The target is a WYL domain-containing protein from Chryseobacterium.

Target sequence: MKKDFYLTRYALIIKRLESSPATYSQLEDYLLNSFEFQDAGIKSYSIRTLQRDIREISDLFNLSIHNKKKGDNRYYIESRPTMEVDEYNQKQPQQEKD

Starting antibody Fv, numbered sequentially along each chain: VH: EVQLQQSGPVLVKPGASVKISCKASGYNFTGYVMHWVRQSNGKSLEWIGRIYPAIGYSSYKHNFKDKASLTVDKSSSTAYMELHSLTSEDSAVYYCARNNLEYWGQGTTLTVSS VL: QAVVTQESALTTSPGETVTLTCRSSTGAVDGRRSVNWVQEKPDHLFTGLIAGTSNRFPGVPARFSGSLIGDKAALTITGAQTEDEAIYFCALNYNTRLVFGGGTKLTVL

Predicted complex (target, then binder):
């Protein structure tokens, strides 16, 4: 099942964040110490991978993970929009511009 | 083809426990969340909870935390919901539904009657 | 406690465009990833139509579209057909939890 390991990783991220907000380092530590990562022999988890995972989790599980907390840069799950109301209600662009 | 096949109807007395199964086929069972939902009075849908089969992690609507227990058996691609301390108010049709609610089981009718 | 509200019943005719709405008691419905639409046909036949507000599942007819209109989520059937007669539920995602609307019975006469 190694080709599906990213789905296990996504579930672990969601599980961790449902308990409390977490920094990248806390998520990295949680993932690397998990049975699933150790059993798979995975020894690294980069912030670039986290940023990609967040986008993929949003697409697969219909939820949003954000990182806007000042100071310690914590990630958390939120169900607020990823699109502004104006963008959604945008009609055909007729912005005559200069 | 994705199919979710649930166990048959159940009639029990108040206070009993029951276990409803949902056998998945046609996809990689461990890769998708399984939701459980009930339908009371032929119309109202109520989300009970979900389970992530890859790691056996479940979470529940708060009023079902002591009512429902979700498990999976990965080797048989089967999700289970156990319902505890049943009352007549738990009489409903119970469904499993995959991930983004795209595929549903056929429903399991639970009747709790004294 | 979030309450999700839908029209209880709507009637349309074949070929007409009909829009079903889905509103939250906790404020505006926003973000296309927070809304799912499900169809219930007779004999408890449930089928997903749309997830993430606007993403149709494979096999769902193109006449079904999802969107946000004002502060509500919307399911639009462009050119309704008699087989579209069904009950339609929306589900909103609140912090990994789902809340269903009461369902809209659509009659196509």
């Amino acid at each position: 099942m190694k080709k599906d390991f990213y789905l296990t990783r996504y579930a672990l991220i969601i599980k961790r964040l449902e308990s409390s907000p977490a920094t990248y380092s806390q998520l990295e530590d949680y993932l690397l110490n998990s049975f699933e990562f150790q059993d798979a022999g995975i020894k690294s988890y980069s912030i670039r991978t986290l940023q990609r995972d967040i986008r993929e989790i949003s697409d697969l599980f219909n939820l949003s993970i954000h990182n806007k907390k000042k100071g310690d840069n914590r990630y958390y799950i939120e169900s607020r929009p990823t699109m502004e109301v104006d963008e959604y209600n945008q009609k055909q662009p007729q912005q005559e511009k200069d | 083809e994705v199919q979710l096949q649930q166990s048959g109807p159940v009639l029990v007395k108040p206070g009993a426990s029951v276990k409803i199964s949902c056998k998945a086929s046609g996809y990689n069972f461990t890769g998708y969340v399984m939701h459980w939902v009930r339908q009371s009075n032929g119309k109202s849908l109520e989300w009970i909870g979900r389970i992530y089969p890859a790691i056996g992690y479940s979470s529940y609507k708060h009023n079902f935390k002591d009512k429902a227990s979700l498990t999976v058996d990965k080797s048989s691609s089967t999700a289970y919901m156990e319902l505890h301390s049943l009352t007549s108010e738990d009489s409903a049709v119970y469904y499993c539904a995959r991930n983004n609610l795209e595929y549903w089981g056929q429903g399991t009718t639970l009747t709790v009657s004294s | 406690q979030a309450v999700v509200t839908q029209e209880s019943a709507l009637t349309t005719s074949p070929g007409e465009t009909v829009t079903l709405t889905c509103r939250s008691s906790t404020g505006a419905v926003d973000g296309r990833r927070s809304v799912n639409w499900v169809q219930e046909k007779p004999d408890h036949l449930f089928t997903g139509l749309i997830a993430g507000t606007s993403n149709r599942f494979p096999g769902v007819p193109a006449r079904f579209s999802g969107s946000l209109i004002g502060d509500k989520a919307a399911l639009t059937i462009t050119g309704a057909q008699t087989e579209d007669e069904a009950i339609y539920f929306c589900a909103l995602n609140y912090n990994t939890r789902l809340v269903f609307g009461g369902g809209t019975k659509l009659t196509v006469l």

All structures and binding outcomes here are computed predictions, not measurements.

## Trial 1: Heavy-chain Asn99

What does heavy-chain N99L, in CDR-H3, do to the starting design? Predicted binding is about the same. Asn99 hydrogen-bonds to the backbone of target Leu60, whereas leucine lies against target Phe61. The pose shifts, and light-chain Arg32 gains a salt bridge to target Glu78. The gains and the loss may cancel, and the mutation is not kept.

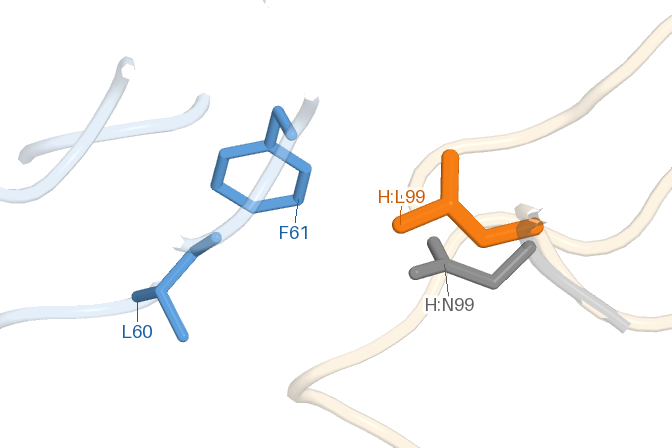
Heavy-chain N99L near target Leu60 and Phe61, with the old binder overlaid on the new pose, the old side chain gray, the new one orange and target residues blue. Each close-up shows one of several predicted models, with close polar atoms joined by dashes; a bond that most other predictions lack is treated as absent in the text.

## Trial 2: Heavy-chain Thr30

Does removing a methyl group from CDR-H1, through heavy-chain T30S, matter? The variant scores level with the starting design. Threonine has no steady target contact, and serine only grazes target Leu7 in a shifted pose. Threonine stays.

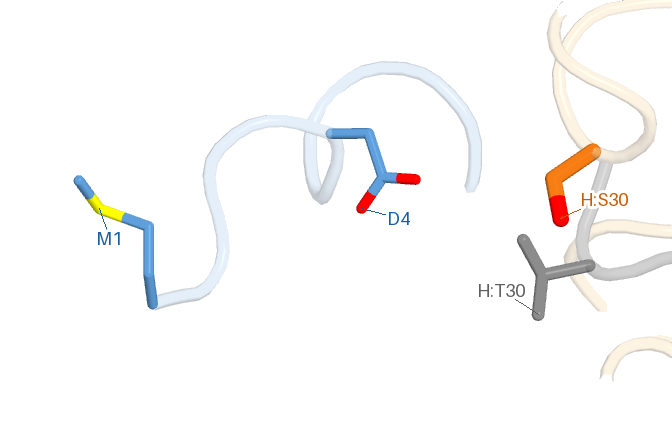
Heavy-chain T30S with target Met1 and Asp4.

## Trial 3: Two light-chain loops

How do light-chain G31D, S34H, N95D and T96R fare together? Predicted binding is stronger, and this becomes the working design.

In CDR-L3, Arg96 turns threonine's hydrogen bond with target Glu18 into a salt bridge and lies against target Leu63. Asp95 hydrogen-bonds to target Ser79, which Asn95 reached through its backbone. In CDR-L1, Ser34 only brushed target Asn62, but the larger His34 bonds to that residue's backbone and rests against it and Leu63. Position 31 has no steady contact either way. The pose shifts, and light-chain Arg32 pairs with target Glu78. Charge pairing and a closer fit plausibly help, though no single mutation can be credited.

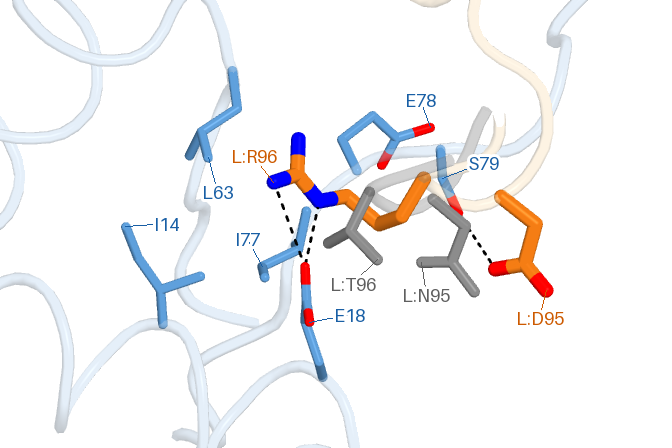
Light-chain T96R and N95D with target Glu18, Leu63, Ile77 and Ser79.

## Trial 4: Both CDR1 loops

What follows from heavy-chain Y32S with light-chain R33N? The pair is computed to be favorable and is carried forward.

Ser32 gives up tyrosine's contact with target Leu60 and just reaches target Phe61. Light-chain Arg33 touched target Ser79 and Pro81, while Asn33 lies along target Arg80 and hydrogen-bonds to it. In the shifted pose, Arg80 also gains a salt bridge from light-chain Asp30 and a hydrogen bond from the backbone of light-chain Ala28. These may outweigh both its closeness to the like-charged light-chain Arg32 and the loss of heavy-chain Asn99's bond to target Leu60.

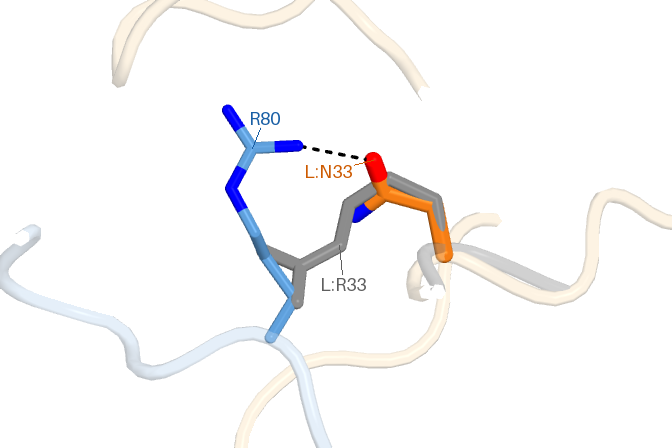
Light-chain R33N with target Arg80, the old binder overlaid on the new pose.

## Trial 5: Heavy-chain Thr30 again

Does heavy-chain T30S behave differently in this setting? Predicted binding is essentially unchanged. Neither side chain holds a steady target contact, and light-chain Arg96 loses its contact with target Ile77 to no evident effect. The working design keeps threonine.

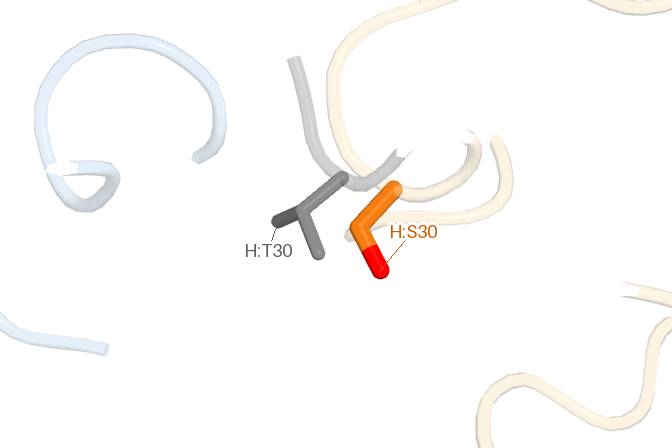
Heavy-chain T30S, with no target residue close enough to draw.

## Trial 6: Two reversions and two isoleucines

What if heavy-chain S32Y, V33I and Y52I accompany light-chain H34S? The variant is a far poorer predicted binder and is dropped. It cannot be placed reliably on the target, so its contacts are unknown. In the working design, heavy-chain Val33 meets target Phe61, heavy-chain Tyr52 covers target Ala11 and Ile14, and light-chain His34 lies along target Asn62 to Ser64. Reshaping these surfaces at once may spoil the fit.

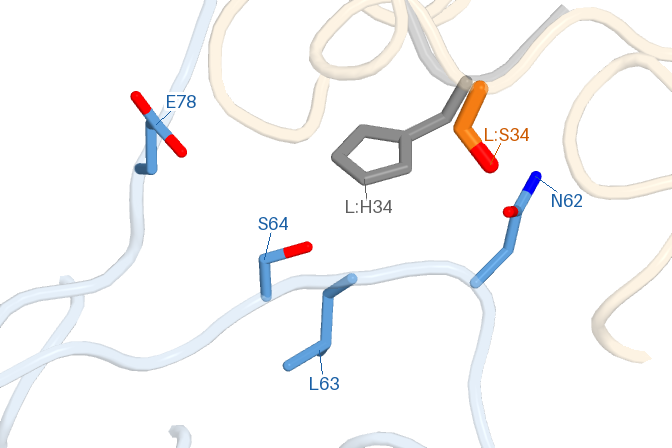
Light-chain H34S with target Asn62, Leu63 and Ser64, the variant overlaid on the earlier pose.

## Trial 7: Heavy-chain Val33 and three light-chain sites

Where does heavy-chain V33L with light-chain H34F, Y94Q and D95S land? It scores far below the working design in predicted binding.

Leu33 still meets target Phe61. Phe34 stays against target Asn62 and Leu63, but the hydrogen bond to Asn62 goes. Gln94 loses the tyrosine ring's contacts with target Arg80, Pro81 and Thr82. Ser95 bonds to the Arg80 backbone but lacks aspartate's bonds to Thr82. The pose shifts, and a looser hold on this target loop is a likely cost. None of the mutations is kept.

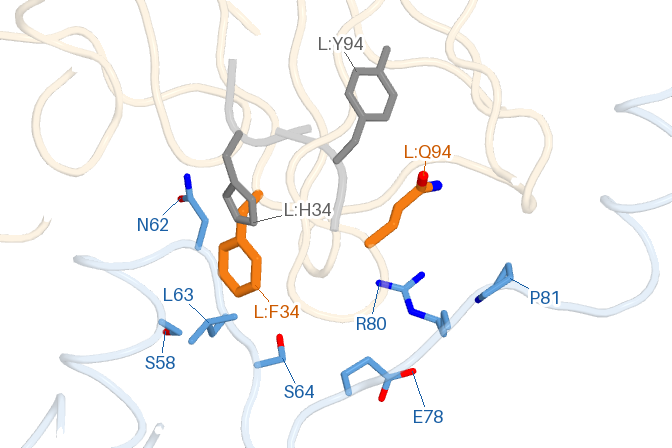
Light-chain H34F and Y94Q with target Asn62, Leu63, Arg80 and Pro81.

## Trial 8: Three CDR1 sites and light-chain Tyr94

What comes of heavy-chain N28S plus light-chain G27S, D30L and Y94F? Predicted binding is much weaker, so the set is discarded.

Ser28 loses asparagine's hydrogen bond to target Asp4, although heavy-chain Thr30 picks one up. Ser27 touches target Pro81, and Phe94 retains only Pro81 from tyrosine's contacts. Leu30 exchanges the salt bridge to target Arg80 for contact with target Tyr88. As the pose shifts, light-chain Ala28 and Asn33 also lose their bonds to Arg80. The new contacts apparently cannot replace that polar network.

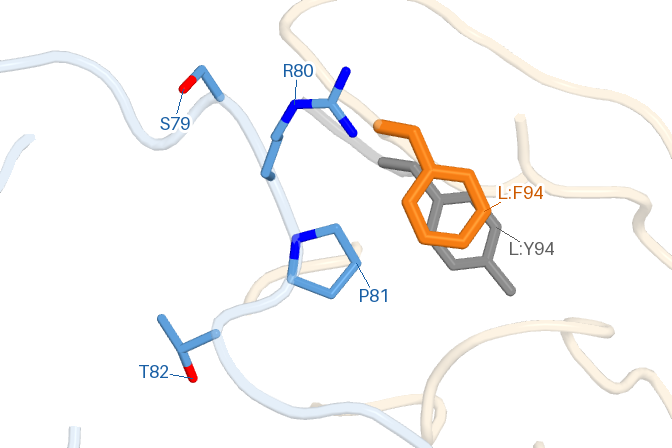
Light-chain Y94F with target Ser79, Arg80, Pro81 and Thr82.

## Trial 9: Light-chain Asp30

What does light-chain D30T do alone? It is predicted to weaken binding greatly. Neutral threonine cannot keep aspartate's salt bridge to target Arg80 and finds no other steady contact. Light-chain Arg32 also comes away from Arg80. This single change suggests that the charge pair matters, and aspartate stays.

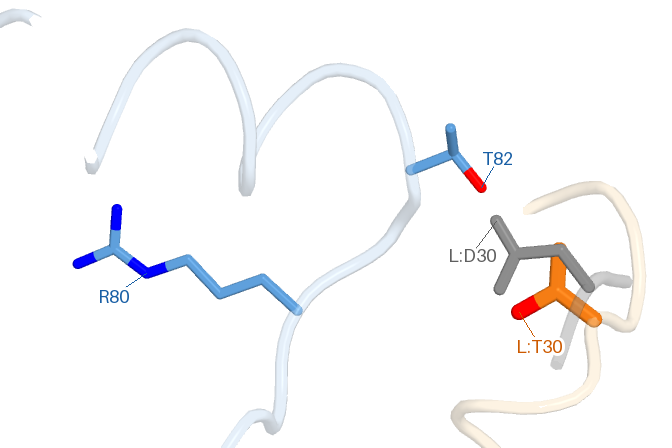
Light-chain D30T with target Arg80 and Thr82.

## Trial 10: Two light-chain aspartates

And if light-chain D30T comes with light-chain D95E? The pair is computed to be highly unfavorable and is not kept. The salt bridge to target Arg80 is again missing. Glu95 preserves the charge but is one carbon longer, and it only skims target Ser79 and Arg80, without aspartate's bonds to Arg80 and Thr82. The pose shifts, and CDR-H2 loses contacts with target Thr8, Ala11 and Glu36. Since D30T is costly alone, glutamate's share is unclear.

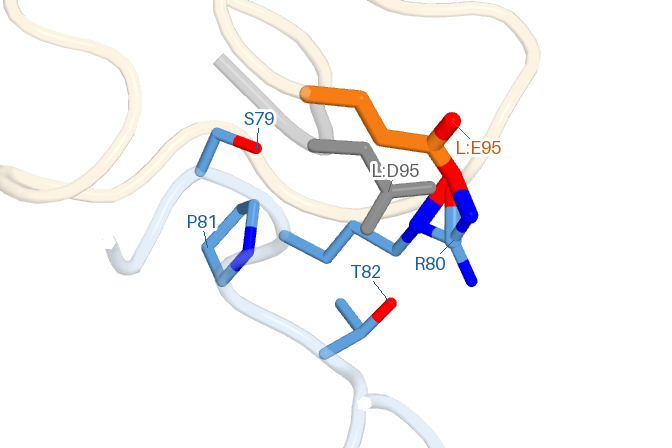
Light-chain D95E with target Ser79, Arg80, Pro81 and Thr82.

## Trial 11: Heavy-chain Asn99 again

How does heavy-chain N99L fare in the present working design? It is predicted to strengthen binding and is carried forward.

Asn99 now only grazes target Phe61, whereas leucine sets a hydrophobic side chain against the ring. Light-chain Thr26 gains contact with target Thr82, and light-chain His34 loses its bond to target Asn62. In trial 1, this mutation cost a hydrogen bond to target Leu60. That bond disappeared in trial 4, which may be why the same exchange now pays.

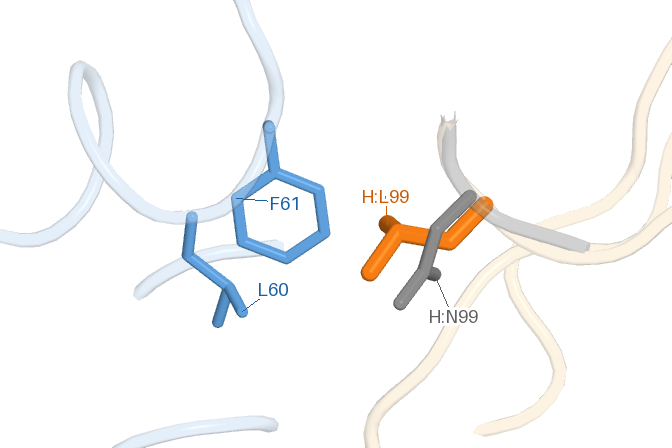
Heavy-chain N99L with target Leu60 and Phe61.

## Trial 12: Heavy-chain Tyr57 and light-chain Gly27

What is the effect of heavy-chain Y57H with light-chain G27E? The result is a much poorer predicted binder and is set aside.

His57, in CDR-H2, keeps the contact with target Lys15 and the hydrogen bond to target Glu18, but its smaller ring no longer rests against Glu18. Glu27 adds a salt bridge to target Arg80, which glycine scarcely reached. Meanwhile heavy-chain Asn28, Ala54 and Asn100 lose their contacts with target Asp4, Thr8 and Leu60, respectively. These scattered losses may outweigh the new charge pair.

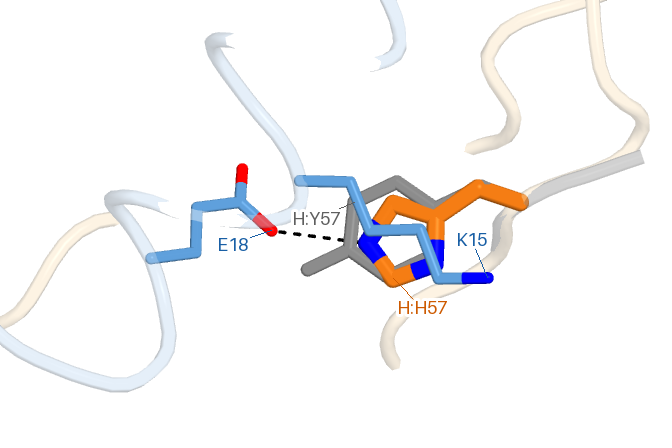
Heavy-chain Y57H with target Lys15 and Glu18.

## Trial 13: Light-chain Asp95

Can serine stand in for aspartate, through light-chain D95S alone? Predicted binding is far weaker, so aspartate stays. The backbone-to-backbone hydrogen bond with target Arg80 disappears, leaving glancing contacts with target Ser79, Arg80 and Val85. Light-chain Asn33 loses its Arg80 bond too, and heavy-chain Asn100 its bond to target Leu60. Because position 95 bonds through its backbone here, aspartate may act indirectly, by positioning CDR-L3.

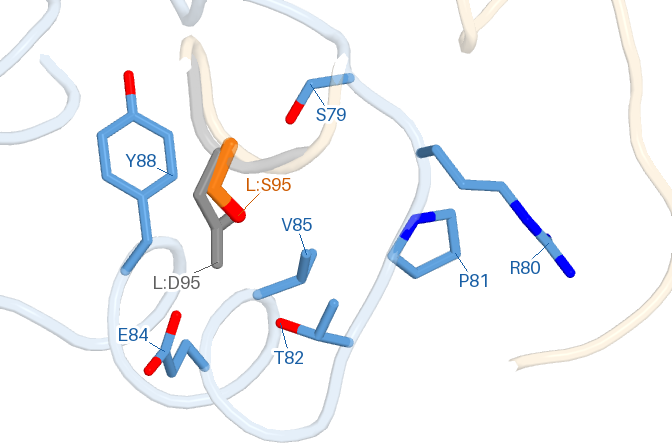
Light-chain D95S with target Ser79, Arg80 and Val85.

## Trial 14: Heavy-chain Gly31

What happens when heavy-chain G31P puts a ring into CDR-H1? The variant scores far below the working design and is dropped. Glycine lightly touches target Leu7 and Phe61. Proline makes fuller contact with Leu7, and light-chain Arg32 pairs with target Glu84, but heavy-chain Asn100 loses its bond to target Leu60. The contacts do not explain so large a fall, though the loop may need glycine's small size or flexibility.

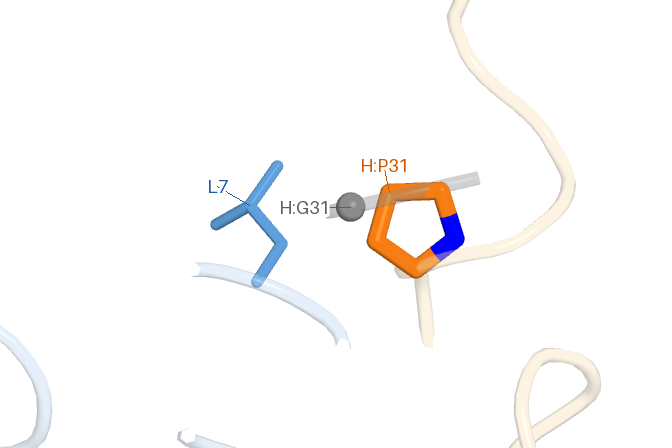
Heavy-chain G31P with target Leu7.

## Trial 15: Heavy-chain Gly31 and light-chain Asp30

How about two conservative mutations, heavy-chain G31S and light-chain D30E? Together they are computed to be unfavorable, and neither is kept. Ser31 presses against target Leu7, while heavy-chain contacts with target Asp4, Thr8 and Ala11 are lost or rearranged. Glu30 remains acidic but hardly meets target Arg80, and the salt bridge goes. Either mutation could be responsible, but charge alone does not appear to secure that pairing.

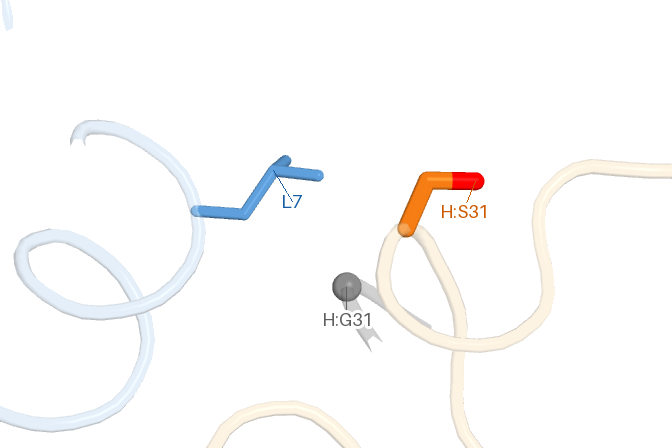
Heavy-chain G31S with target Leu7.

## Trial 16: Both sides of light-chain Asp95

What do light-chain Y94S and R96N do to CDR-L3? They are predicted to weaken binding sharply and are discarded. Ser94 gives up tyrosine's broad contact with target Arg80 and Thr82. Asn96 still hydrogen-bonds to target Glu18, but lacks arginine's charge and its reach to target Leu63 and Ile77. Light-chain Asn33 also loses its Arg80 bond. Both shorter side chains probably leave too much of the target uncovered.

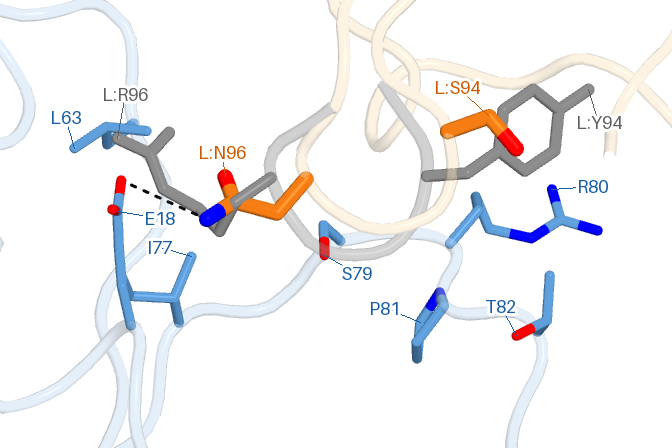
Light-chain R96N and Y94S with target Glu18, Leu63, Ile77, Arg80 and Thr82.

## Trial 17: Two sites on each chain

How do heavy-chain G31D and L99S fare alongside light-chain G27K and Y94M? Predicted binding is much weaker, and the working design stands. No dependable binding arrangement emerges, so explanations are tentative. Ser99 removes the hydrophobic side chain facing target Phe61, and Met94 removes the ring beside target Arg80. Asp31 would bring a charge near target Leu7, and Lys27 a like charge near Arg80.

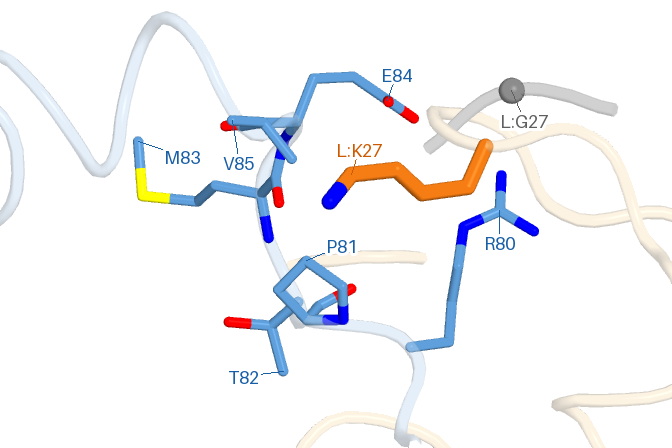
Light-chain G27K with target Arg80 and Glu84, the variant overlaid on the earlier pose.

## Trial 18: Three leucine exchanges and a tryptophan

What results from heavy-chain V33L, I55L and L99F with light-chain D95W? The set is computed to be very unfavorable and is not kept. Its position on the target is too uncertain to assign contacts. Leu33 and Phe99 could crowd target Phe61, while Leu55 reshapes the side chain that meets target Ala11, Leu12, Lys15 and Glu36. Bulky Trp95 might disturb the backbone pairing with target Arg80.

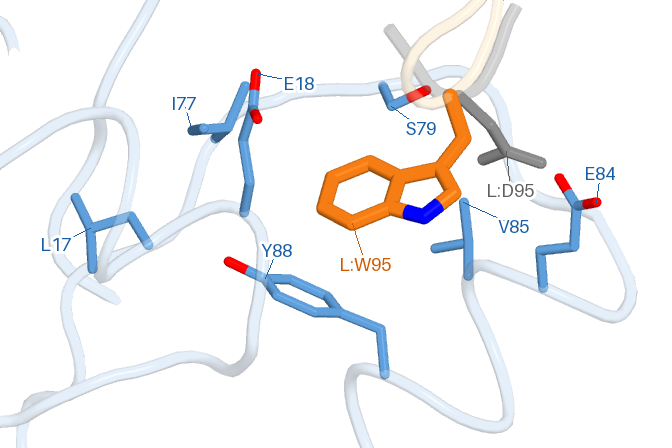
Light-chain D95W with target Ile77, Ser79, Glu84 and Val85, among others.

## What the target wants

The best design is that of trial 11, a far better predicted binder than the start. It carries heavy-chain Y32S and N99L, and light-chain G31D, R33N, S34H, N95D and T96R.

Its sequence: VH: EVQLQQSGPVLVKPGASVKISCKASGYNFTGSVMHWVRQSNGKSLEWIGRIYPAIGYSSYKHNFKDKASLTVDKSSSTAYMELHSLTSEDSAVYYCARLNLEYWGQGTTLTVSS VL: QAVVTQESALTTSPGETVTLTCRSSTGAVDDRNHVNWVQEKPDHLFTGLIAGTSNRFPGVPARFSGSLIGDKAALTITGAQTEDEAIYFCALNYDRRLVFGGGTKLTVL

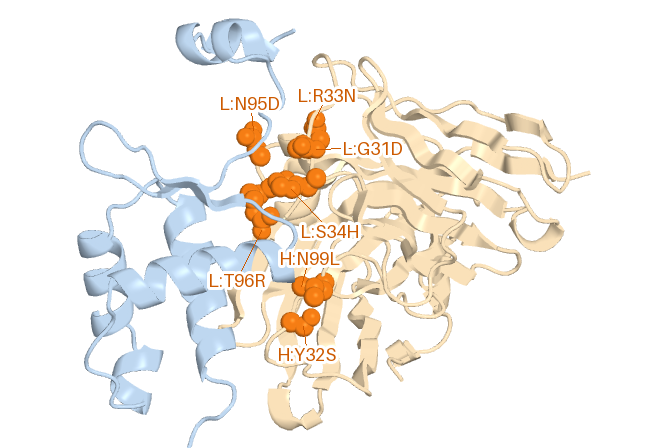
The whole final complex, with the target pale blue, the binder pale orange and side chains that differ from the start as orange spheres.

On the target's helices, the predictions favor heavy-chain Val33 and Leu99 as moderately sized hydrophobic partners for target Phe61. Heavy-chain Tyr52, Ile55 and Tyr57 supply rings and a branched side chain across target Ala11 to Glu18. Target Glu18 pairs with two positive charges, heavy-chain Arg50 and light-chain Arg96, while light-chain His34 covers the neighboring target loop at Asn62 and Leu63.

Around target Arg80, the predictions favor a precise light-chain arrangement: aspartate at 30 for the salt bridge, asparagine at 33 for a hydrogen bond, tyrosine at 94 for broad contact and aspartate at 95 for backbone pairing.

The clearest things to avoid, each costly alone in the predictions, are threonine at light-chain 30, serine at light-chain 95 and proline at heavy-chain 31. Extra bulk around target Phe61 and shorter side chains at light-chain 94 and 96 are also disfavored, though only as parts of combined mutations.